Designing an antibody Fv against maltose O-acetyltransferase

The target is maltose O-acetyltransferase from Bacteroidales: MGRNCQISWRAVIDRANPKGIHIGDNTRIALEALIIAHDYSRGTHMWCDTYIGHHCVIGGRAIILPGVTLGNHVFVGAGSVVTKSFPDNCLIAGNPARIIRTGIEISDKTQIIKSGELIKNRASVQ

The starting Fv, with VH and VL each numbered sequentially: VH: QVQLVQSGAEVKKPGSSVKVSCKASGYTFDNYAISWVRQAPGQGLEWIGGILVYRGVPNYNAKFQGRVTITVDKSTTTAYMELSSLRSEDTAVYFCARIDFSTNDGGFDVWGQGTTVTVSS VL: DIQMTQSPSSLSASVGDRVTITCKASQSISDDLAWYQQKPGKAPKFLIYAADTLESGVPDRFSGSGSGTDFTLTISSLQPEDFATYFCQQYITDLATFGQGTKLEIK

A model of the two together, with the target as the first chain:
Amino acid sequence: MGRNCQISWRAVIDRANPKGIHIGDNTRIALEALIIAHDYSRGTHMWCDTYIGHHCVIGGRAIILPGVTLGNHVFVGAGSVVTKSFPDNCLIAGNPARIIRTGIEISDKTQIIKSGELIKNRASVQ
Amino acid sequence: QVQLVQSGAEVKKPGSSVKVSCKASGYTFDNYAISWVRQAPGQGLEWIGGILVYRGVPNYNAKFQGRVTITVDKSTTTAYMELSSLRSEDTAVYFCARIDFSTNDGGFDVWGQGTTVTVSS
Amino acid sequence: DIQMTQSPSSLSASVGDRVTITCKASQSISDDLAWYQQKPGKAPKFLIYAADTLESGVPDRFSGSGSGTDFTLTISSLQPEDFATYFCQQYITDLATFGQGTKLEIK
């Protein structure tokens, strides 16, 4: 767990494999978000490492599937289901989550301070 | 021009290792992922693993877990794939490929030319 | 793992024909599907992403459709350069998987 993180009391961070959860500095995990680092469907490889970088926001009721790596300055929209890894500086949303904006920056207080650019084919996703 | 240029063909003995390089040019290396895919003679494509370049965090197909290591060198914009404990079944063409999350949402948009690895006694 | 199954495995056709290749996923992949063309001795060439979006420089005789589990690649009027092997690939998870390929041969 990184420094200066804001973890909602009602967030669910994997209790079966807590060693597999990696969260960077200045990251917010909102109400009822679920971050998973195990996957029973993998049999003998069920323990995973799930990474969330620094200056991230995991929106309320978002689900981060096991084995996902999120970069730094990643904003996950509320209710999103993150099925794969995403690079730095993006806003992602939906089920499955997709990049909505690139080039975003998030402050030490977990607020977007650079809005970046909207991906053309995703302008209608809100 | 966006390019991925791979190291040359290799002939290896069973039990040895091979390390294939993939030099990227014409784009900002850190902003993309690199995947490794192989194709045995007359066969389809098989994903080996990939790496988020900026974070340097690899992800592997479970079939290769324990035998494969994927790394990057940001200063030379080069990705590497090392496969150990080689067997004759590892004879294949090995490709590196790029993922651009911002435009195509995870497909492999640029491929290296391939590196033939032959494992024989 | 998400299995990708292509039909047919091979296909004979003539220049000018319309052909359709199908790809089925073992579970829903939304529209996270790519299509590739591969000629002998060459790397795959990226054709289509997001099930239906043509990559830049790909001729508009190529089209893709589908979502969920059932996807198609269509070539509306075959050209001599289109005889190749075609692969689908899902990317809904980091663990990419490919269809077994469809070899398109000249009749």

Every structure and every effect on binding described here comes from computation, not from experiment.

Trial 1. Here is what VL D94T is predicted to do to the starting design: it lowers affinity. The mutation replaces a negatively charged side chain in CDR-L3 with a neutral, branched one. Neither version can be placed reliably on the target, so there are no contacts to explain the loss. VL Asp94 stays.

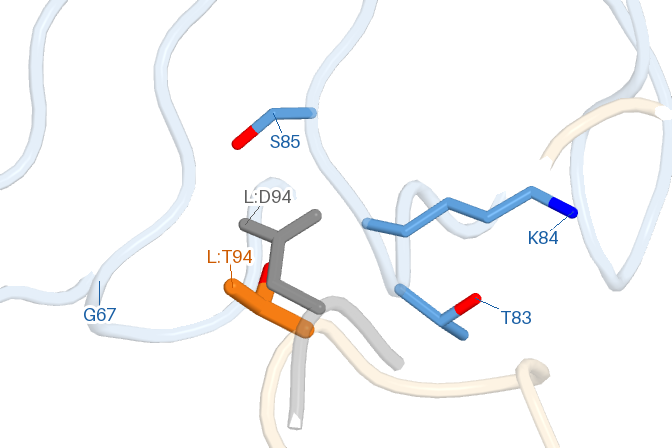
VL D94T, with the old side chain in gray, the new one in orange, and target Gly67, Thr83, Lys84 and Ser85 in blue. Throughout, dashed lines are the polar contacts of just the one model drawn; the discussion ignores those that don't recur across predictions.

Trial 2. Following VH Y54F, predicted affinity increases over that of the starting design. The Fv now has a credible position on the target, with VH Phe54 of CDR-H2 resting against target Thr69, Gly71, Phe86 and Pro87. Phenylalanine is tyrosine without the hydroxyl, and a largely nonpolar patch may prefer a ring that brings no polar group to bury. This is an inference, since the tyrosine has no dependable contacts to compare. The mutation is carried forward.

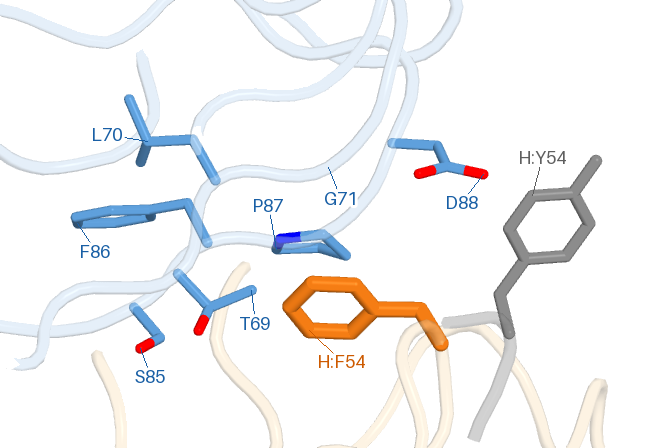
VH Y54F among target Thr69, Gly71, Phe86, Pro87 and their neighbors.

Trial 3. VH N31H is expected to leave the Fv about as potent a binder as the best design so far. Asparagine and histidine at this CDR-H1 position both only graze target Pro87, so the imidazole ring apparently finds little that the amide does not. VH Asn31 stays.

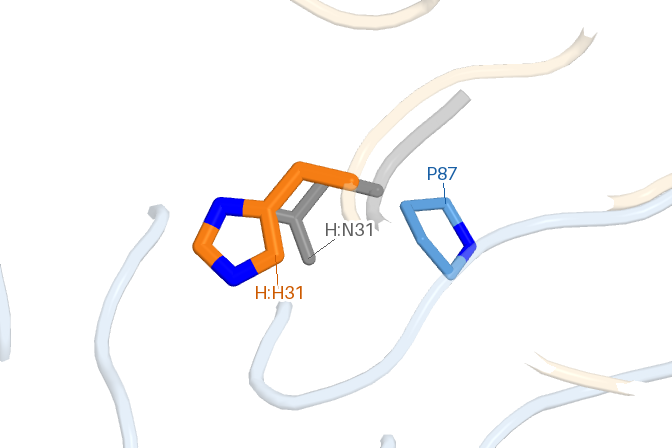
VH N31H beside target Pro87.

Trial 4. The VH F101L variant is predicted to bind far more strongly than the best design so far. In CDR-H3, either side chain lies against target Pro87, and the contacts that change are elsewhere. VH Asn104 now meets target Arg98 and Ile99 and forms a hydrogen bond to the Ile99 backbone. Two salt bridges disappear, one from VH Asp105 to target Arg122 and one from VL Asp32 to target Lys84. The smaller leucine plausibly lets the loop settle differently while preserving its nonpolar contact. Exposed salt bridges compete with water and can be worth less than a close fit. The mutation is kept.

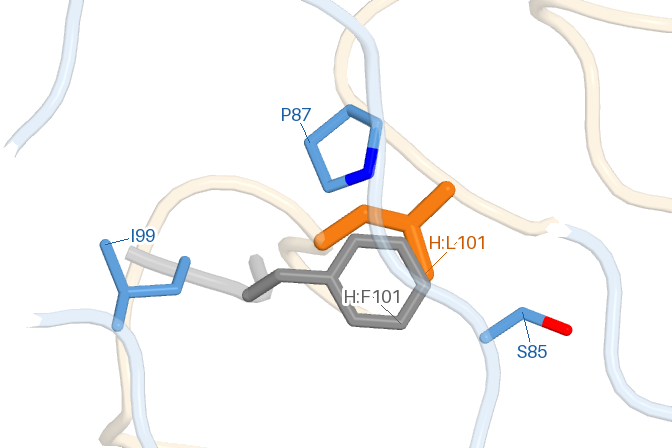
VH F101L with target Ser85, Pro87 and Ile99.

Trial 5. Computationally, the Fv carrying VL I92Y binds comparably to the best design so far. Both residues at this CDR-L3 position sit against target Thr83 and Pro96, and both use their backbone to hydrogen-bond to Thr83. The aromatic ring seems to do the same job as the aliphatic side chain. The mutation is not adopted in this trial.

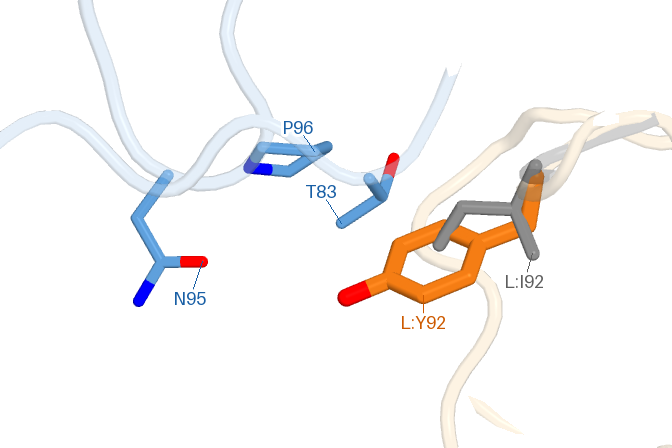
VL I92Y with target Thr83, Asn95 and Pro96.

Trial 6. The modelled interface with VH A33E is likely as good as that of the best design so far. Neither alanine nor glutamate at this CDR-H1 position makes a lasting contact with the target, so the added charge has no partner across the interface. VH Ala33 stays.

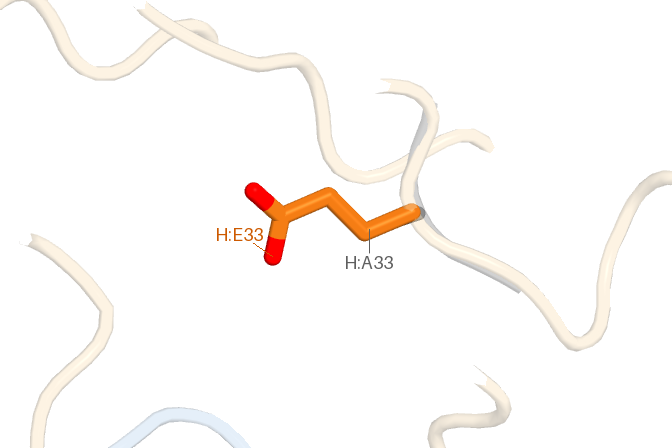
VH A33E, with no target residue near enough to be drawn.

Trial 7. Here is what VH S102L does in the model: it leaves affinity about unchanged. The CDR-H3 serine brushes target Pro87, Ile99, Thr102 and Ile119, whereas leucine makes firmer contact with Pro87 alone. One nonpolar contact in place of several faint ones appears to be an even exchange. The best design so far remains as it is.

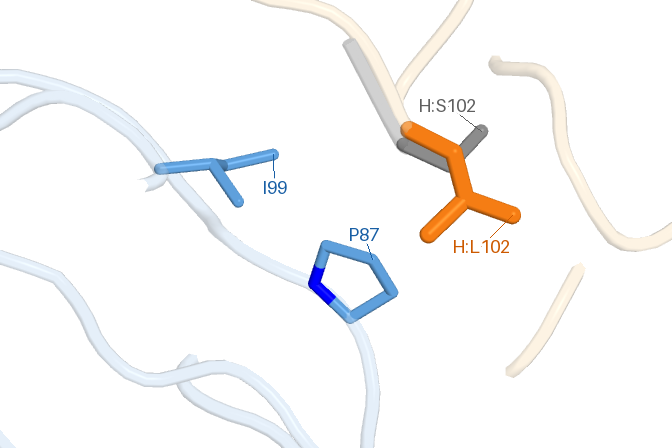
VH S102L with target Pro87 and Ile99.

Trial 8. Following VH V53I, P58A and S102L together with VL I92Y, computed affinity increases relative to the best design so far. VH Leu102 again leans on target Pro87, and VL Tyr92 preserves the contacts with target Thr83 and Pro96. VH positions 53 and 58, in CDR-H2, have no persistent contact with the target before or after, though they could influence the shape of the loop that carries VH Phe54. The other two mutations are each about neutral alone. The contacts do not explain the gain, and no single mutation can take the credit. All four are carried forward.

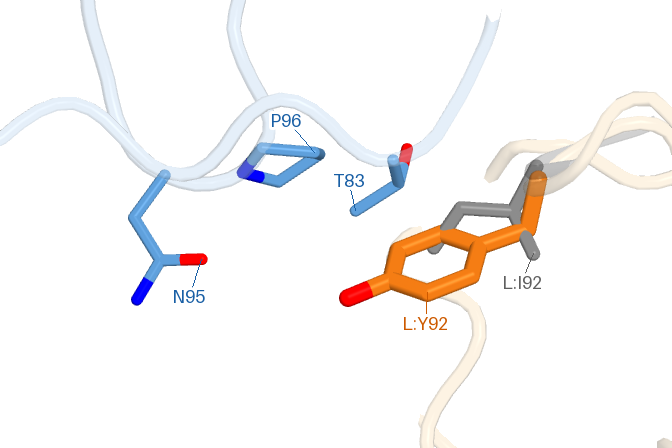
VL I92Y, one of the four mutations, with target Thr83, Asn95 and Pro96.

Trial 9. VH T103Y is predicted to render the Fv a far less potent binder than the best design so far. Threonine in CDR-H3 lightly touches target Lys84, Ile99, Ile119 and Arg122, while tyrosine presses on Ile119. Next door, VH Asn104 loses its contacts with target Arg98 and Ile99, including the hydrogen bond. The salt bridges from VH Asp105 to target Arg122 and from VL Asp32 to target Lys84 return. This reverses the exchange seen in trial 4, suggesting that the bulky ring pushes the loop out of its more favorable arrangement. VH Thr103 stays.

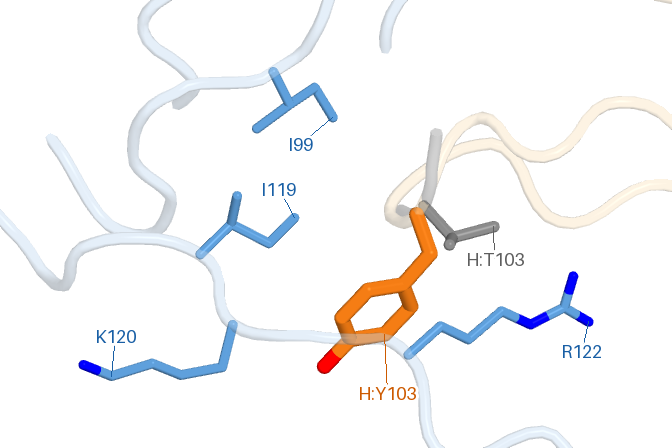
VH T103Y with target Ile99, Ile119, Lys120 and Arg122.

Trial 10. The VH V110A variant is expected to bind on par with the best design so far. This position at the end of CDR-H3 has no stable contact with the target as either valine or alanine, which probably explains why trimming it matters little. VH Val110 stays.

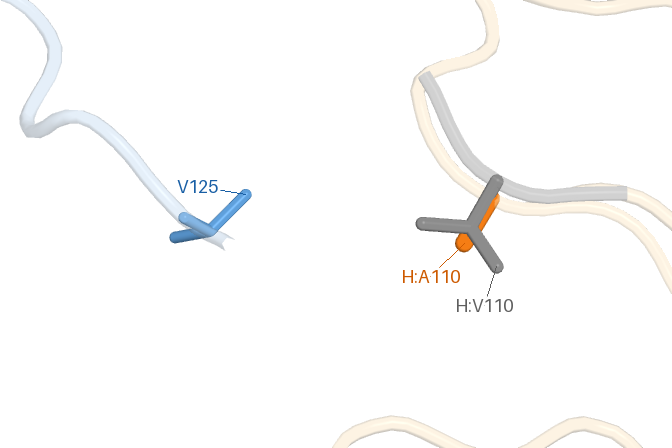
VH V110A with target Val125.

Trial 11. Computationally, the Fv with VL Y92L binds about as well as the best design so far. Leucine keeps the backbone hydrogen bond to target Thr83 and still covers Thr83 and Pro96. Isoleucine, tyrosine and leucine thus behave alike when exchanged singly, so this patch does not seem to require an aromatic ring. VL Tyr92 stays.

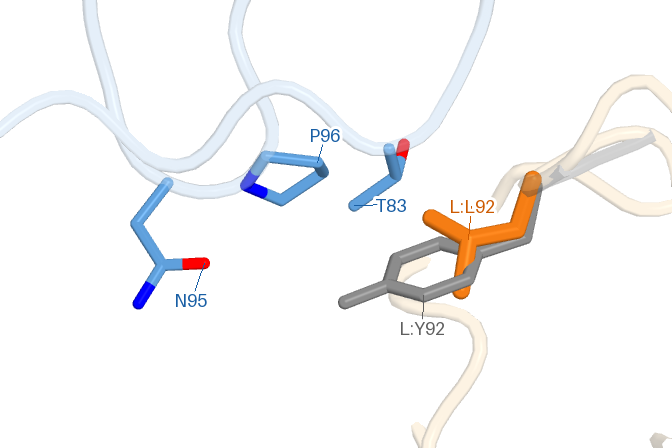
VL Y92L with target Thr83, Asn95 and Pro96.

Trial 12. With VL D32W, E55W, Y92L and D94N, the modelled interface is likely worse than that of the best design so far. In CDR-L1, VL Asp32 gives up its salt bridge with target Arg98, and the tryptophan lies against Lys84, Pro96 and Arg98. In CDR-L2, VL Glu55 likewise trades a salt bridge with target Arg122 for tryptophan packing. VL Leu92 retains the contacts of the tyrosine. VL Asn94 still touches target Lys84 and hydrogen-bonds to Ser85, losing the packing against Ser85 but adding a hydrogen bond to the Gly67 backbone. Elsewhere, VH Thr103 gains contact with target Arg122, while VH Asp105 loses its hydrogen bond to that residue's backbone. Removing three negative charges that face basic residues is a plausible cause, though none of the three is tested alone here. All four mutations are dropped.

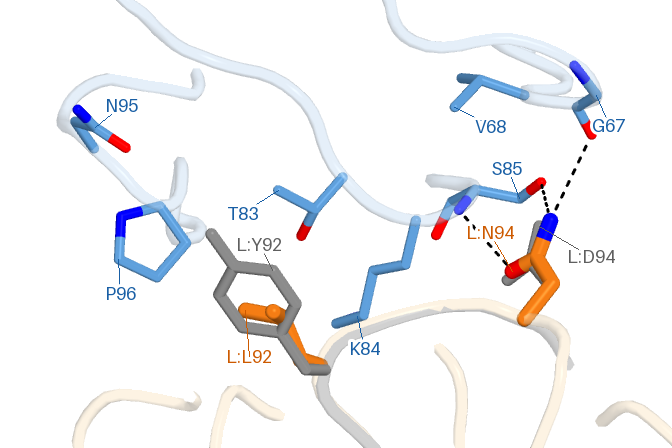
VL D94N and Y92L with target residues including Gly67, Thr83, Lys84, Ser85 and Pro96.

Trial 13. Here is what VH F54M and T103L, combined with VL Y49Q and S56W, are predicted to do: they lower affinity sharply from that of the best design so far. VH Met54 touches target Pro87 and Asp88 but lacks the ring's contacts with Thr69, Gly71 and Phe86. VH Leu103 only skims target Arg122. VL position 49, in the framework, loses its contact with target Arg122, and VL position 56, in CDR-L2, loses target Ser124. In addition, VH Arg55 leaves target Tyr51, VH Asn104 lets go of target Ile99, and VL Asp32 pairs again with target Lys84. Several parts of the interface seem to loosen at once, and the blame cannot be assigned to one mutation. None is kept.

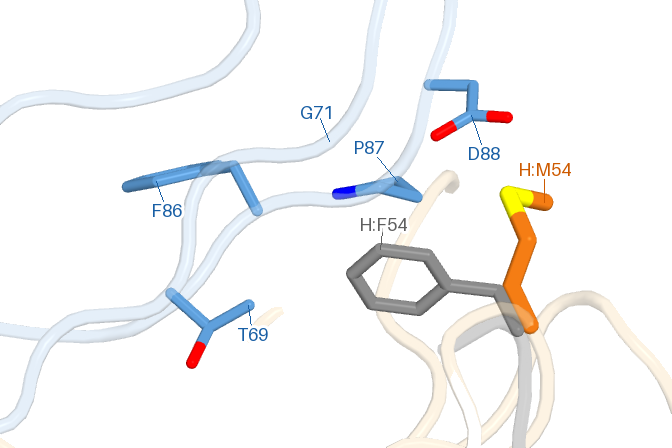
VH F54M with target Thr69, Gly71, Phe86, Pro87 and Asp88.

Trial 14. Following VL Y92A, predicted affinity decreases relative to the best design so far. The backbone hydrogen bond to target Thr83 survives, but the packing against Thr83 and Pro96 is gone, and VL Leu95 loses contact with target Arg42. Read alongside the isoleucine and leucine variants, this suggests that the position tolerates different shapes but needs more nonpolar bulk than a methyl group. VL Tyr92 stays.

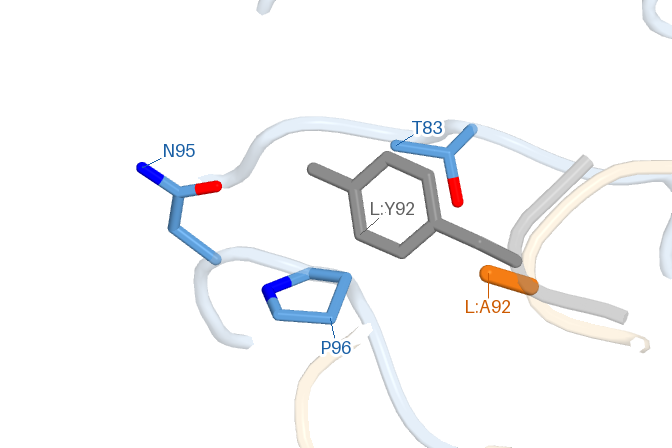
VL Y92A with target Thr83, Asn95 and Pro96.

The best design overall comes from trial 8 and carries VH V53I, Y54F, P58A, F101L and S102L with VL I92Y. It has a confidently modelled interface and is predicted to bind far better than the starting design.

Its sequence: VH: QVQLVQSGAEVKKPGSSVKVSCKASGYTFDNYAISWVRQAPGQGLEWIGGILIFRGVANYNAKFQGRVTITVDKSTTTAYMELSSLRSEDTAVYFCARIDLLTNDGGFDVWGQGTTVTVSS VL: DIQMTQSPSSLSASVGDRVTITCKASQSISDDLAWYQQKPGKAPKFLIYAADTLESGVPDRFSGSGSGTDFTLTISSLQPEDFATYFCQQYYTDLATFGQGTKLEIK

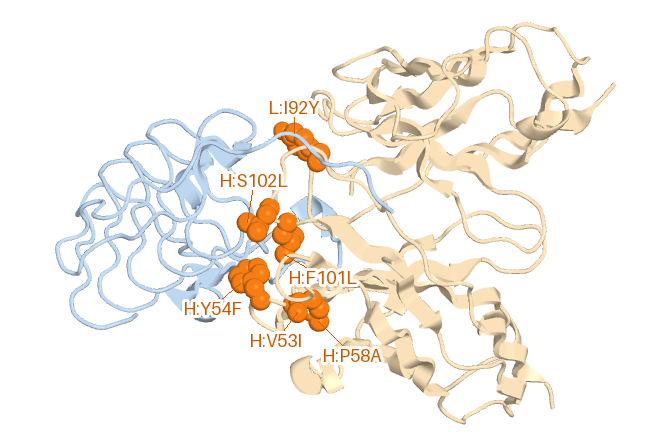
The final complex, with the target in pale blue, the Fv in pale orange, and the side chains that differ from the start as orange spheres.

Against this target, the predictions favor nonpolar side chains around target Pro87. These include phenylalanine at VH 54, which also reaches target Thr69, Gly71 and Phe86, and leucine rather than phenylalanine at VH 101. VH 102 accepts serine or leucine. The favored CDR-H3 keeps a small threonine at VH 103 and holds VH Asn104 against target Arg98 and Ile99, an arrangement that appears to outweigh the two salt bridges it displaces.

On the VL side, the predictions favor a sizeable hydrophobic or aromatic residue at position 92, over target Thr83 and Pro96, and aspartate rather than threonine at position 94, beside target Lys84 and Ser85. On the weaker evidence of combined mutations, they also favor keeping VL Asp32 opposite target Arg98, and VL Glu55 and Tyr49 against target Arg122. The changes to avoid are a bulky ring at VH 103, a very small side chain at VL 92, and wholesale replacement of the acidic VL residues that face the target's positive charges.